# Fitting a nanobody to a DUF447 family protein

The site on this DUF447 family protein from Sulfolobaceae poses a problem of mixed chemistry. Nonpolar side chains on its helices and strands lie beside charged loops and exposed backbone groups, so a binder has to cover greasy surface without stranding polar atoms. Every structure and binding outcome below is calculated, and nothing has been measured.

Target sequence: MFEVILGTNGVKPNLSPIGVIKKGEELTSKIYRETLTYSNIMKLALCTIHVTDDPRVFYSALMKNLEFAILEGLPALSSGVYSIIRAKCEYTEGNNPATFRLIPINVQELGKRKKAFSRGHSLFIDAMVHFTRLEILPKEEVKELLEVLSYELKTCKRISPDIRDLVEDLEKRIVSKGFKLA

Starting nanobody: QVQLVESGGGLVQTGGSLRLSCAASGRTDSIYAMGWFRQAPGKEREFVSSIIVIDGRTFYANSVKGRFTISRDNAKNTVYLQMNSLKAEDTAVYYCAAVLVSDGGGDFGIPSYYWGQGTQVTVSS

Backbone model:
Amino acid sequence: MFEVILGTNGVKPNLSPIGVIKKGEELTSKIYRETLTYSNIMKLALCTIHVTDDPRVFYSALMKNLEFAILEGLPALSSGVYSIIRAKCEYTEGNNPATFRLIPINVQELGKRKKAFSRGHSLFIDAMVHFTRLEILPKEEVKELLEVLSYELKTCKRISPDIRDLVEDLEKRIVSKGFKLA
Amino acid sequence: QVQLVESGGGLVQTGGSLRLSCAASGRTDSIYAMGWFRQAPGKEREFVSSIIVIDGRTFYANSVKGRFTISRDNAKNTVYLQMNSLKAEDTAVYYCAAVLVSDGGGDFGIPSYYWGQGTQVTVSS
């Protein structure tokens, strides 16, 4: 499973964080039918896959605050990414979420400077994934997840002060949904 | 900012019917989809049915196809779930859900749902 930013159009231009599974040469993703991403792909079966490790790009995409341009009919980021893969996006199977195959057409390298691995950036991205599960998991699993979230966010603030604003914003959102952080 | 209020839950016998309602208020012009999820004790909240506001397309979980019908009254910003041929397995708290225009997808960024308070549906023999 790889985390990427998927650009779609058709109904309305959109960028969303998604998981992609690579199995040999095949790329697949599961996309919920109640999303703009789904409706976009069903109307225009093309997408941009943005390769990045920048927690600020992921968070801005999740919170719908990400700025982008339209290039050849699809959303494209000009910064914060290593590369953009233009792909066909085809429904294959499944009810909800639906499974899509992503078939690369071309790759544009953007020259984002490579940096050493950041454990704090990785912990924050993991916390973002957990945040999206809080309202759907059983209560006992939510209890465990909140303990993990609390540890990860405290660690992020300690070792990655460059994203403290993101950590604090996510903490506020967790509390506003009625959850307690330890 | 969207508020969702469910109604219509209750106790019903196997084979019976209920109609759930969900009224949306606040920033309702930003709603992309509305639908229903349910959660039984100790289980994940599971998808039941949804309707896309812009084009009226409807979706159903396999377990409820042919028994449940979702509909929407655009003038009232209200969505309904007609539940027929109810089974014991349908016992759960039913939550209304709304998705705004911006969203997530796949295993990362599950749609950012706004939830109602939930309404209990109990199916007894």

Residues are numbered sequentially along each chain, with no antibody numbering scheme. Each candidate is built on the working design, the best so far, and compared with it.

## 1. Position 32

Histidine in place of Tyr32, in CDR1, is predicted to bind more tightly. The tyrosine lies against target Glu34, Thr35 and Leu36 and hydrogen-bonds to Ser39. Histidine gives up Glu34, keeps the rest and adds a hydrogen bond to the Thr35 backbone. A compact ring with polar nitrogens seems to suit this stretch of the target, and His32 enters the working design.

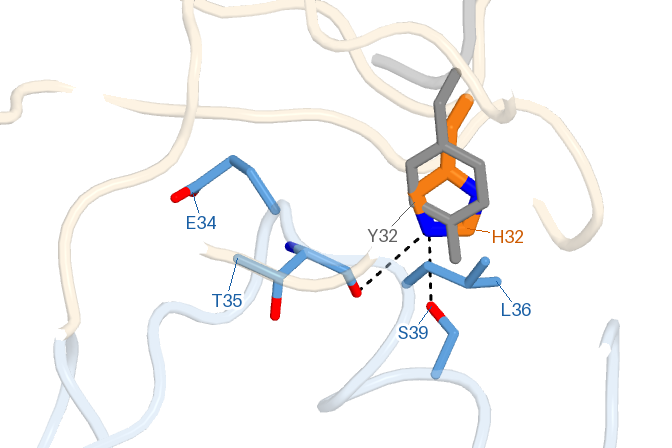
Histidine in place of binder Tyr32 near target Glu34, Thr35, Leu36 and Ser39, with the old side chain gray, the new one orange and target residues blue. Throughout, dashed lines are the polar contacts of just the one model drawn; some don't hold up in repeat predictions, and the text doesn't count them.

## 2. Positions 50 and 104

Isoleucine in place of Ser50, with tyrosine in place of Gly104, is disfavored by the calculation. In CDR2, isoleucine still touches target Glu34 but cannot supply the serine's hydrogen bond. In CDR3, where glycine only grazes the target, tyrosine reaches Leu62 and Thr132. Binder Arg45 also loses its backbone bond to target Ile136. The lost polar contacts may outweigh the added packing, and neither substitution is kept.

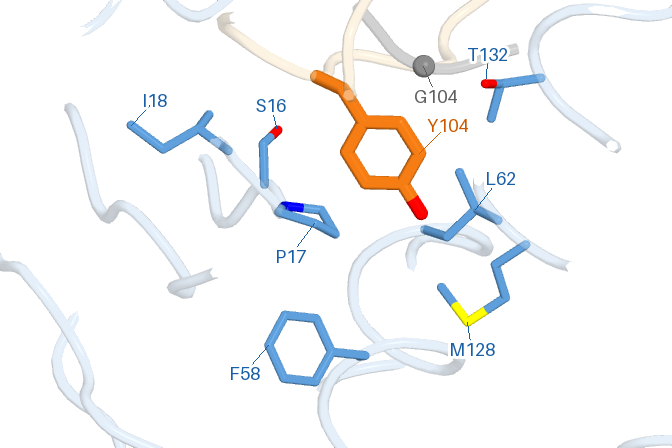
Tyrosine in place of binder Gly104 near target Pro17, Leu62 and Thr132, with the old binder laid onto the new pose.

## 3. Positions 50 and 59

Weaker binding is predicted for aspartate in place of Ser50 together with valine in place of Phe59. Aspartate forms a salt bridge with target Arg33, but sets a negative charge beside Glu34, where serine offered a hydrogen bond. Valine scarcely reaches Arg33, which the phenylalanine covered. The pose shifts and binder His32 loses its hydrogen bonds. Repulsion and lost packing could both contribute, and the pair is dropped.

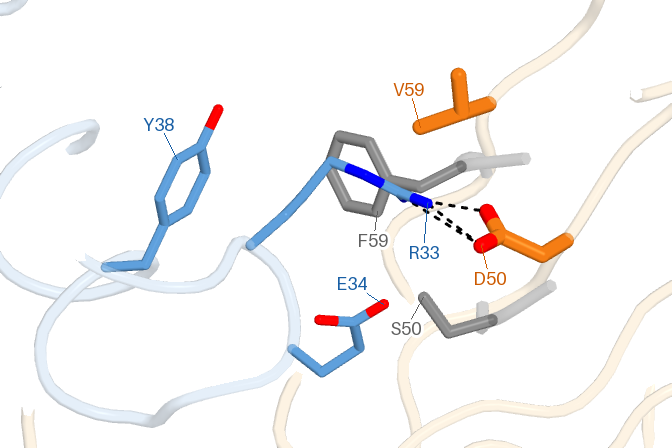
Aspartate in place of binder Ser50 and valine in place of Phe59, beside target Arg33, Glu34 and Tyr38.

## 4. Position 33

Asparagine in place of Ala33 is predicted to be severely damaging. The CDR1 alanine rests against target Glu34, while the candidate yields no reliable pose from which to read new contacts. There may simply be too little room for the larger, polar amide. Ala33 stays.

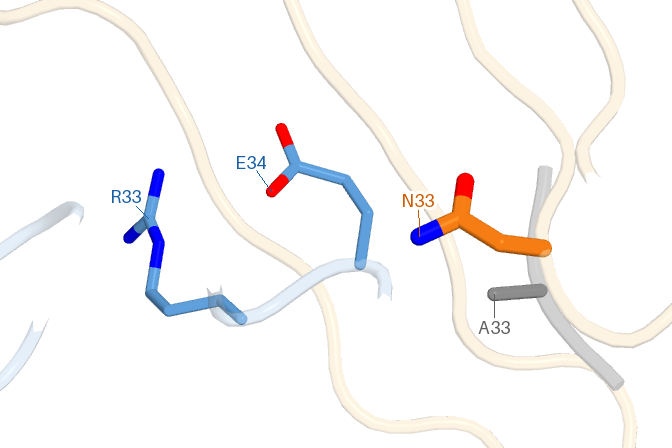
Asparagine in place of binder Ala33, shown with target Arg33 and Glu34.

## 5. Positions 107 and 110

The calculation favors phenylalanine in place of both Asp107 and Ile110 in CDR3. The aspartate has no lasting target contact, whereas Phe107 settles against target Pro17, Leu62, Met128 and Thr132. Phe110 keeps the isoleucine's partners, target Tyr32 and Ile136. Elsewhere, binder Gly104 and Gly109 gain backbone hydrogen bonds, and framework Glu44 pairs with target Arg133. Covering nonpolar surface with a ring instead of a charge plausibly helps, though the two effects cannot be separated. Both join the working design.

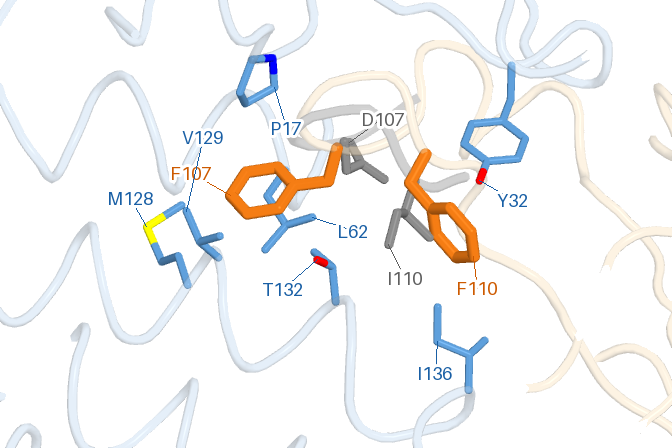
Phenylalanine in place of binder Asp107 and Ile110, among target Pro17, Tyr32, Leu62, Met128, Thr132 and Ile136.

## 6. Positions 32 and 107

Valine in place of His32, combined with leucine in place of Phe107, is strongly disfavored by the calculation. No dependable pose emerges. Valine cannot reproduce the histidine's hydrogen bond to target Ser39, and leucine may fit differently against Pro17, Leu62 and Met128. Either could be responsible, and both are set aside.

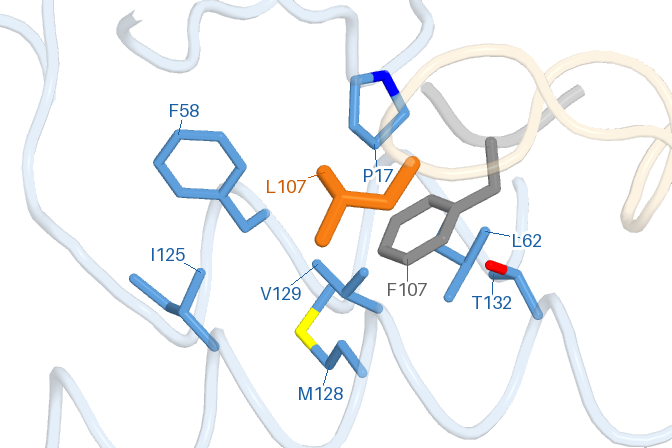
Leucine in place of binder Phe107, with target Pro17, Phe58, Leu62, Met128 and Thr132.

## 7. Positions 105 and 107

With arginine in place of Gly105 and tyrosine in place of Phe107, the nanobody is predicted to bind much more weakly. The glycine's backbone hydrogen-bonds to target Ser16 and Thr37; arginine instead lies on Ser16 and Leu62 and bonds to the Leu62 backbone. Tyrosine touches target Val129 and Thr132 but leaves Pro17, Leu62 and Met128. Added bulk and polarity may unseat the loop, and the working design stands.

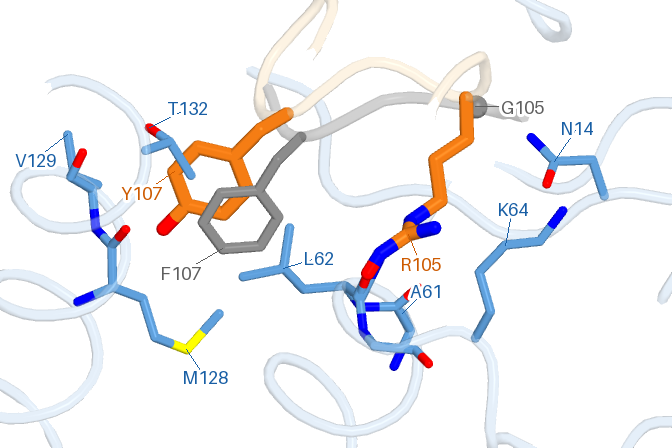
Arginine in place of binder Gly105 and tyrosine in place of Phe107, near target Leu62, Met128, Val129 and Thr132.

## 8. Position 104

Glutamine in place of Gly104 is predicted to be damaging. The glycine makes a backbone-to-backbone hydrogen bond with target Leu36, and glutamine merely rests against that residue. Glycine can adopt backbone angles that other residues resist, which may explain why both side chains tried here appear in disfavored candidates. Gly104 is retained.

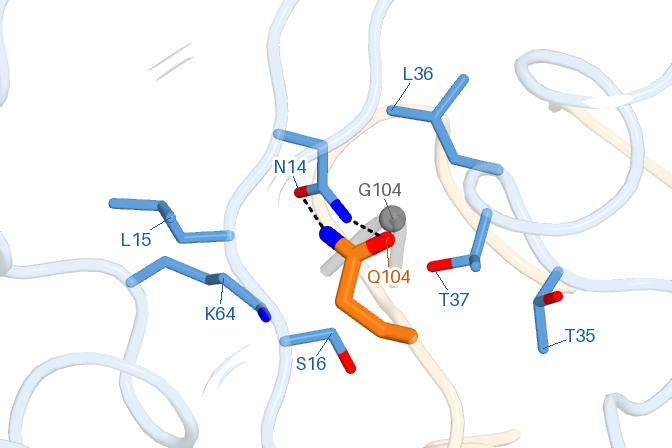
Glutamine in place of binder Gly104, near target Asn14, Ser16, Leu36 and Thr37.

## 9. Positions 52 and 99

Serine in place of both Ile52 and Val99 is heavily disfavored by the calculation. Ile52 in CDR2 only brushes target Arg33, Glu34 and Ser39, and Val99 in CDR3 only brushes Glu34, yet the candidate has no trustworthy pose. Such light contacts do not explain the result; these nonpolar residues may support the nanobody's own loops. Both remain.

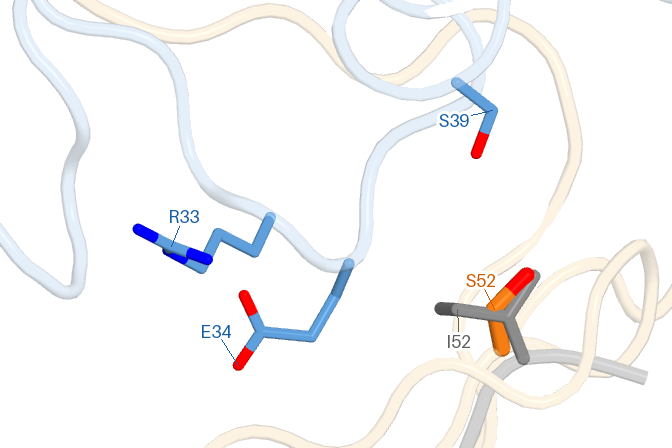
Serine in place of binder Ile52, shown with target Arg33, Glu34 and Ser39.

## 10. Position 113

Far weaker binding is predicted with histidine in place of Tyr113. This CDR3 tyrosine hydrogen-bonds to target Glu34, and the candidate cannot be placed on the target with confidence. Histidine can also donate a hydrogen bond, but it is shorter and perhaps cannot reach the carboxylate. The tyrosine is kept.

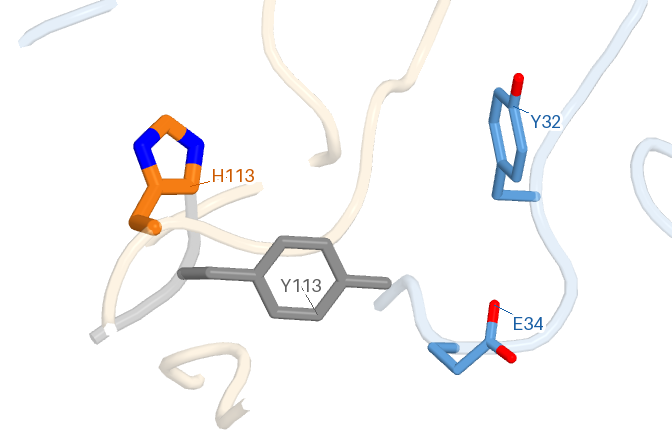
Histidine in place of binder Tyr113, shown with target Tyr32 and Glu34.

## 11. Positions 57 and 101

Serine in place of Arg57, with alanine in place of Val101, is predicted to be advantageous. In CDR2, arginine just grazes target Met42 and serine makes no stable contact. In CDR3, valine packs against target Lys12, while alanine only skims Lys12 and Leu36. Elsewhere, binder His32 gains packing on target Thr35, Phe108 on Met128, and the Phe110 backbone bonds to Thr132, although Gly104 and Gly105 lose backbone bonds. The contacts give no clear explanation, but smaller side chains may let the loops resettle. Both substitutions are carried forward.

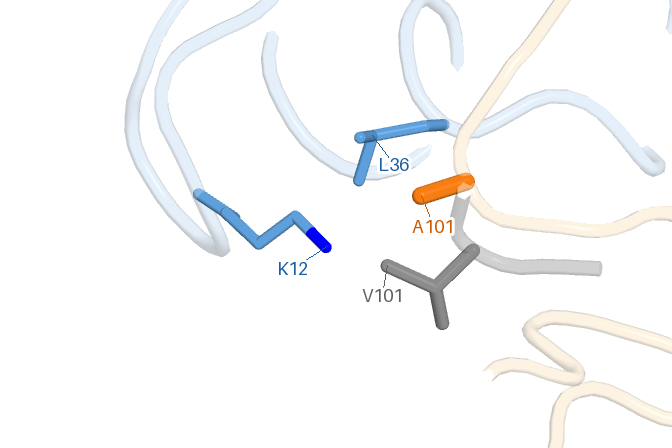
Alanine in place of binder Val101, beside target Lys12 and Leu36.

## 12. Positions 111 and 113

The calculation strongly disfavors isoleucine in place of Pro111 alongside tryptophan in place of Tyr113. Isoleucine keeps the proline's packing on target Tyr32 and Thr35, but lacks its backbone constraint. Tryptophan touches target Glu34 without the tyrosine's hydrogen bond, and framework Phe47 and Tyr60 lose contacts. As with histidine at 113, the missing hydroxyl is a plausible cause, though the proline may matter too. Neither is adopted.

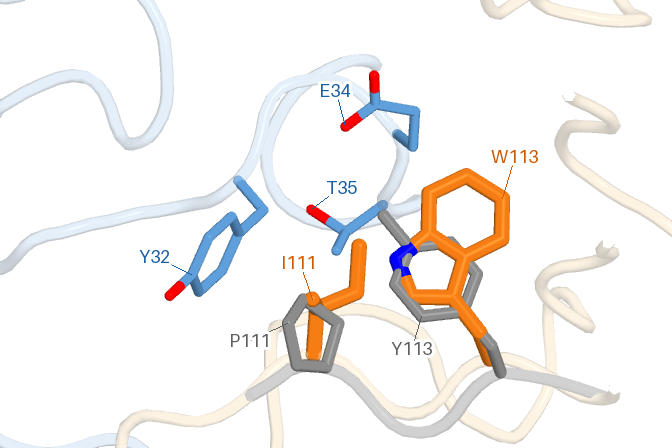
Isoleucine in place of binder Pro111 and tryptophan in place of Tyr113 near target Tyr32, Glu34 and Thr35, with the old binder laid onto the new pose.

## 13. Positions 102 and 103

Glycine in place of both Ser102 and Asp103 is predicted to bind more weakly. Position 102 hardly meets target Lys64 before or after. Asp103, however, hydrogen-bonds to target Asn14 and Ser16 and forms a salt bridge with Lys64, all lost with glycine. That loss, or an overly flexible run of glycines, could account for the result. The pair is discarded.

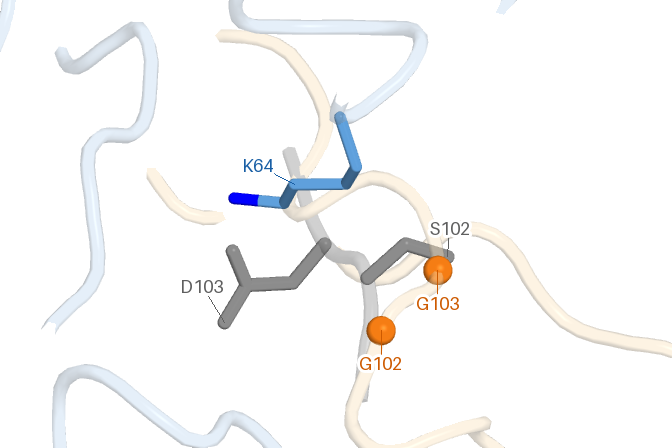
Glycine in place of binder Ser102 and Asp103 near target Lys64, with the old binder laid onto the new pose.

## 14. Position 102

Arginine in place of Ser102 is disfavored by the calculation. Serine grazes target Lys64, and arginine does little more, brushing Asn14 and Lys64. Binder Phe107 gains packing, but Phe110 loses its backbone bond to target Thr132. A positive charge near the lysine may be unwelcome, although the contacts leave the cause open. Ser102 stays.

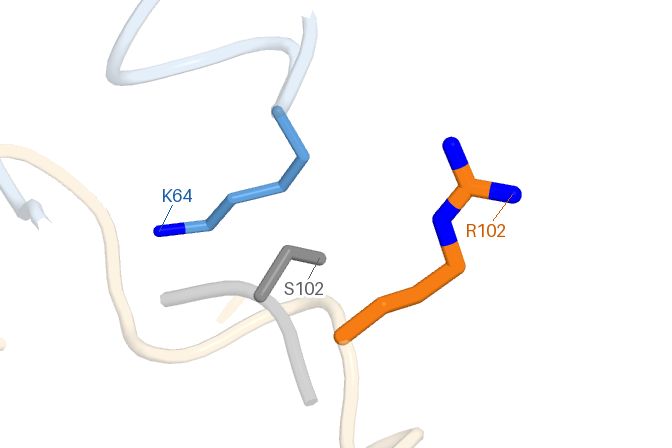
Arginine in place of binder Ser102, beside target Lys64.

## 15. Positions 32 and 103

Tyrosine in place of His32, with glutamate in place of Asp103, is predicted to be highly damaging. The restored tyrosine regains target Glu34 but forfeits the bond to the Thr35 backbone, reversing candidate 1. Glutamate keeps the aspartate's charge yet loses its bonds to target Asn14 and Ser16 and its salt bridge with Lys64, suggesting that length matters here. The working design is unchanged.

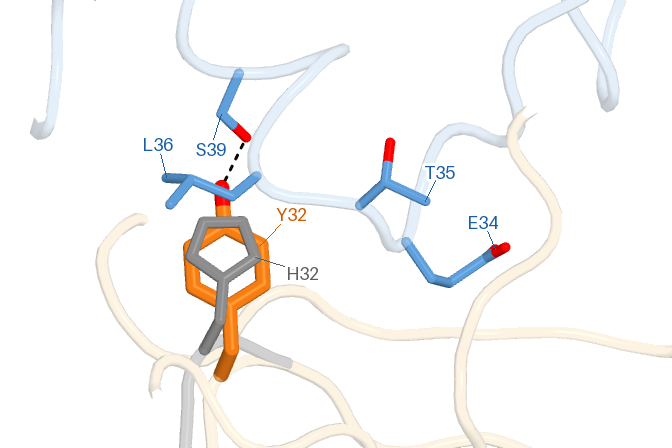
Tyrosine in place of binder His32, near target Glu34, Thr35, Leu36 and Ser39.

## 16. Positions 106 and 107

Tighter binding is predicted for lysine in place of Gly106 with isoleucine in place of Phe107. In the current working design, Gly106 has no consistent contact and Phe107 now only skims target Gly19. Lysine lies along target Leu62 and hydrogen-bonds to the backbones of Ala61 and Lys64. Isoleucine pairs its backbone with target Ile18 and packs against Ile18, Thr35 and Thr37, while binder Phe108 gains Leu62 and Ile125. The loop appears to seat more fully, a gain that belongs to the pair. Both are adopted.

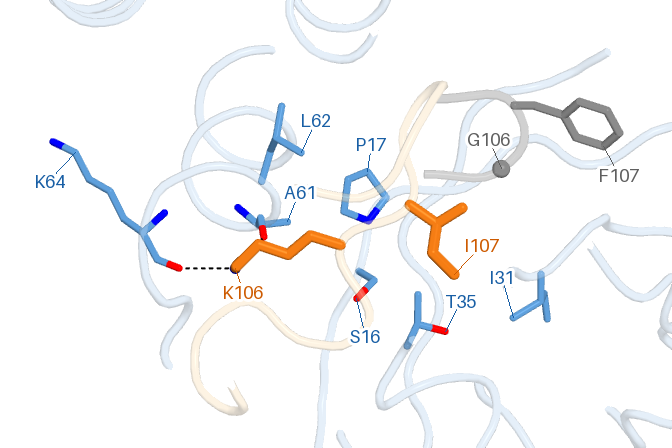
Lysine in place of binder Gly106 and isoleucine in place of Phe107 near target Thr35, Ala61, Leu62 and Lys64, with the old binder laid onto the new pose.

## What this target wants

Candidate 16 is the best design overall, carrying His32, Ser57, Ala101, Lys106, Ile107 and Phe110. It is predicted to bind far more tightly than the start, with a confidently modelled interface.

Final nanobody: QVQLVESGGGLVQTGGSLRLSCAASGRTDSIHAMGWFRQAPGKEREFVSSIIVIDGSTFYANSVKGRFTISRDNAKNTVYLQMNSLKAEDTAVYYCAAVLASDGGKIFGFPSYYWGQGTQVTVSS

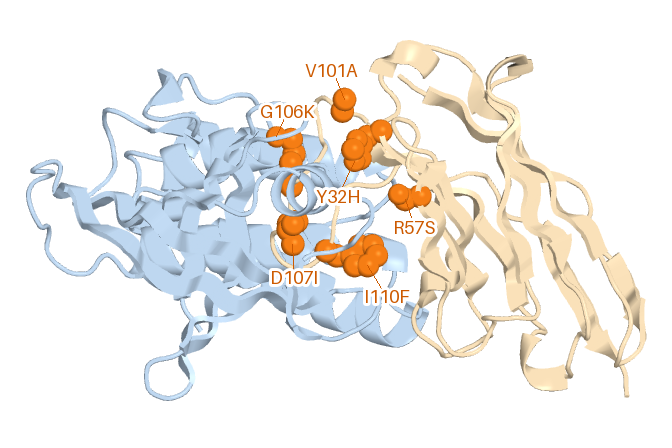
The final complex, with the target pale blue, the binder pale orange and side chains that differ from the start as orange spheres.

The predictions favor a nonpolar CDR3 core. Binder Phe108 covers target Pro17, Phe58, Leu62, Ile125, Met128 and Val129, Phe110 lies on target Tyr32, Thr132 and Ile136, and Pro111 meets target Tyr32 and Thr35. Beside them, Lys106 and Ile107 together combine packing with hydrogen bonds to exposed target backbone. Framework Glu44, Arg45, Phe47 and Trp115 extend the interface.

Around target Glu34, the predictions favor hydroxyl donors at binder positions 50 and 113 and a small alanine at 33, with histidine at 32 bonding to target Thr35 and Ser39. They also favor retaining Gly104, Gly105 and Asp103, though the aspartate's contacts are not evident in the final model.

The calculations argue against bulk at 33 or 104, arginine at 102 and loss of the Tyr113 hydroxyl. On evidence from paired substitutions only, they also discourage negative charge beside target Glu34 and trading the lightly contacting binder Ile52 and Val99 for serines.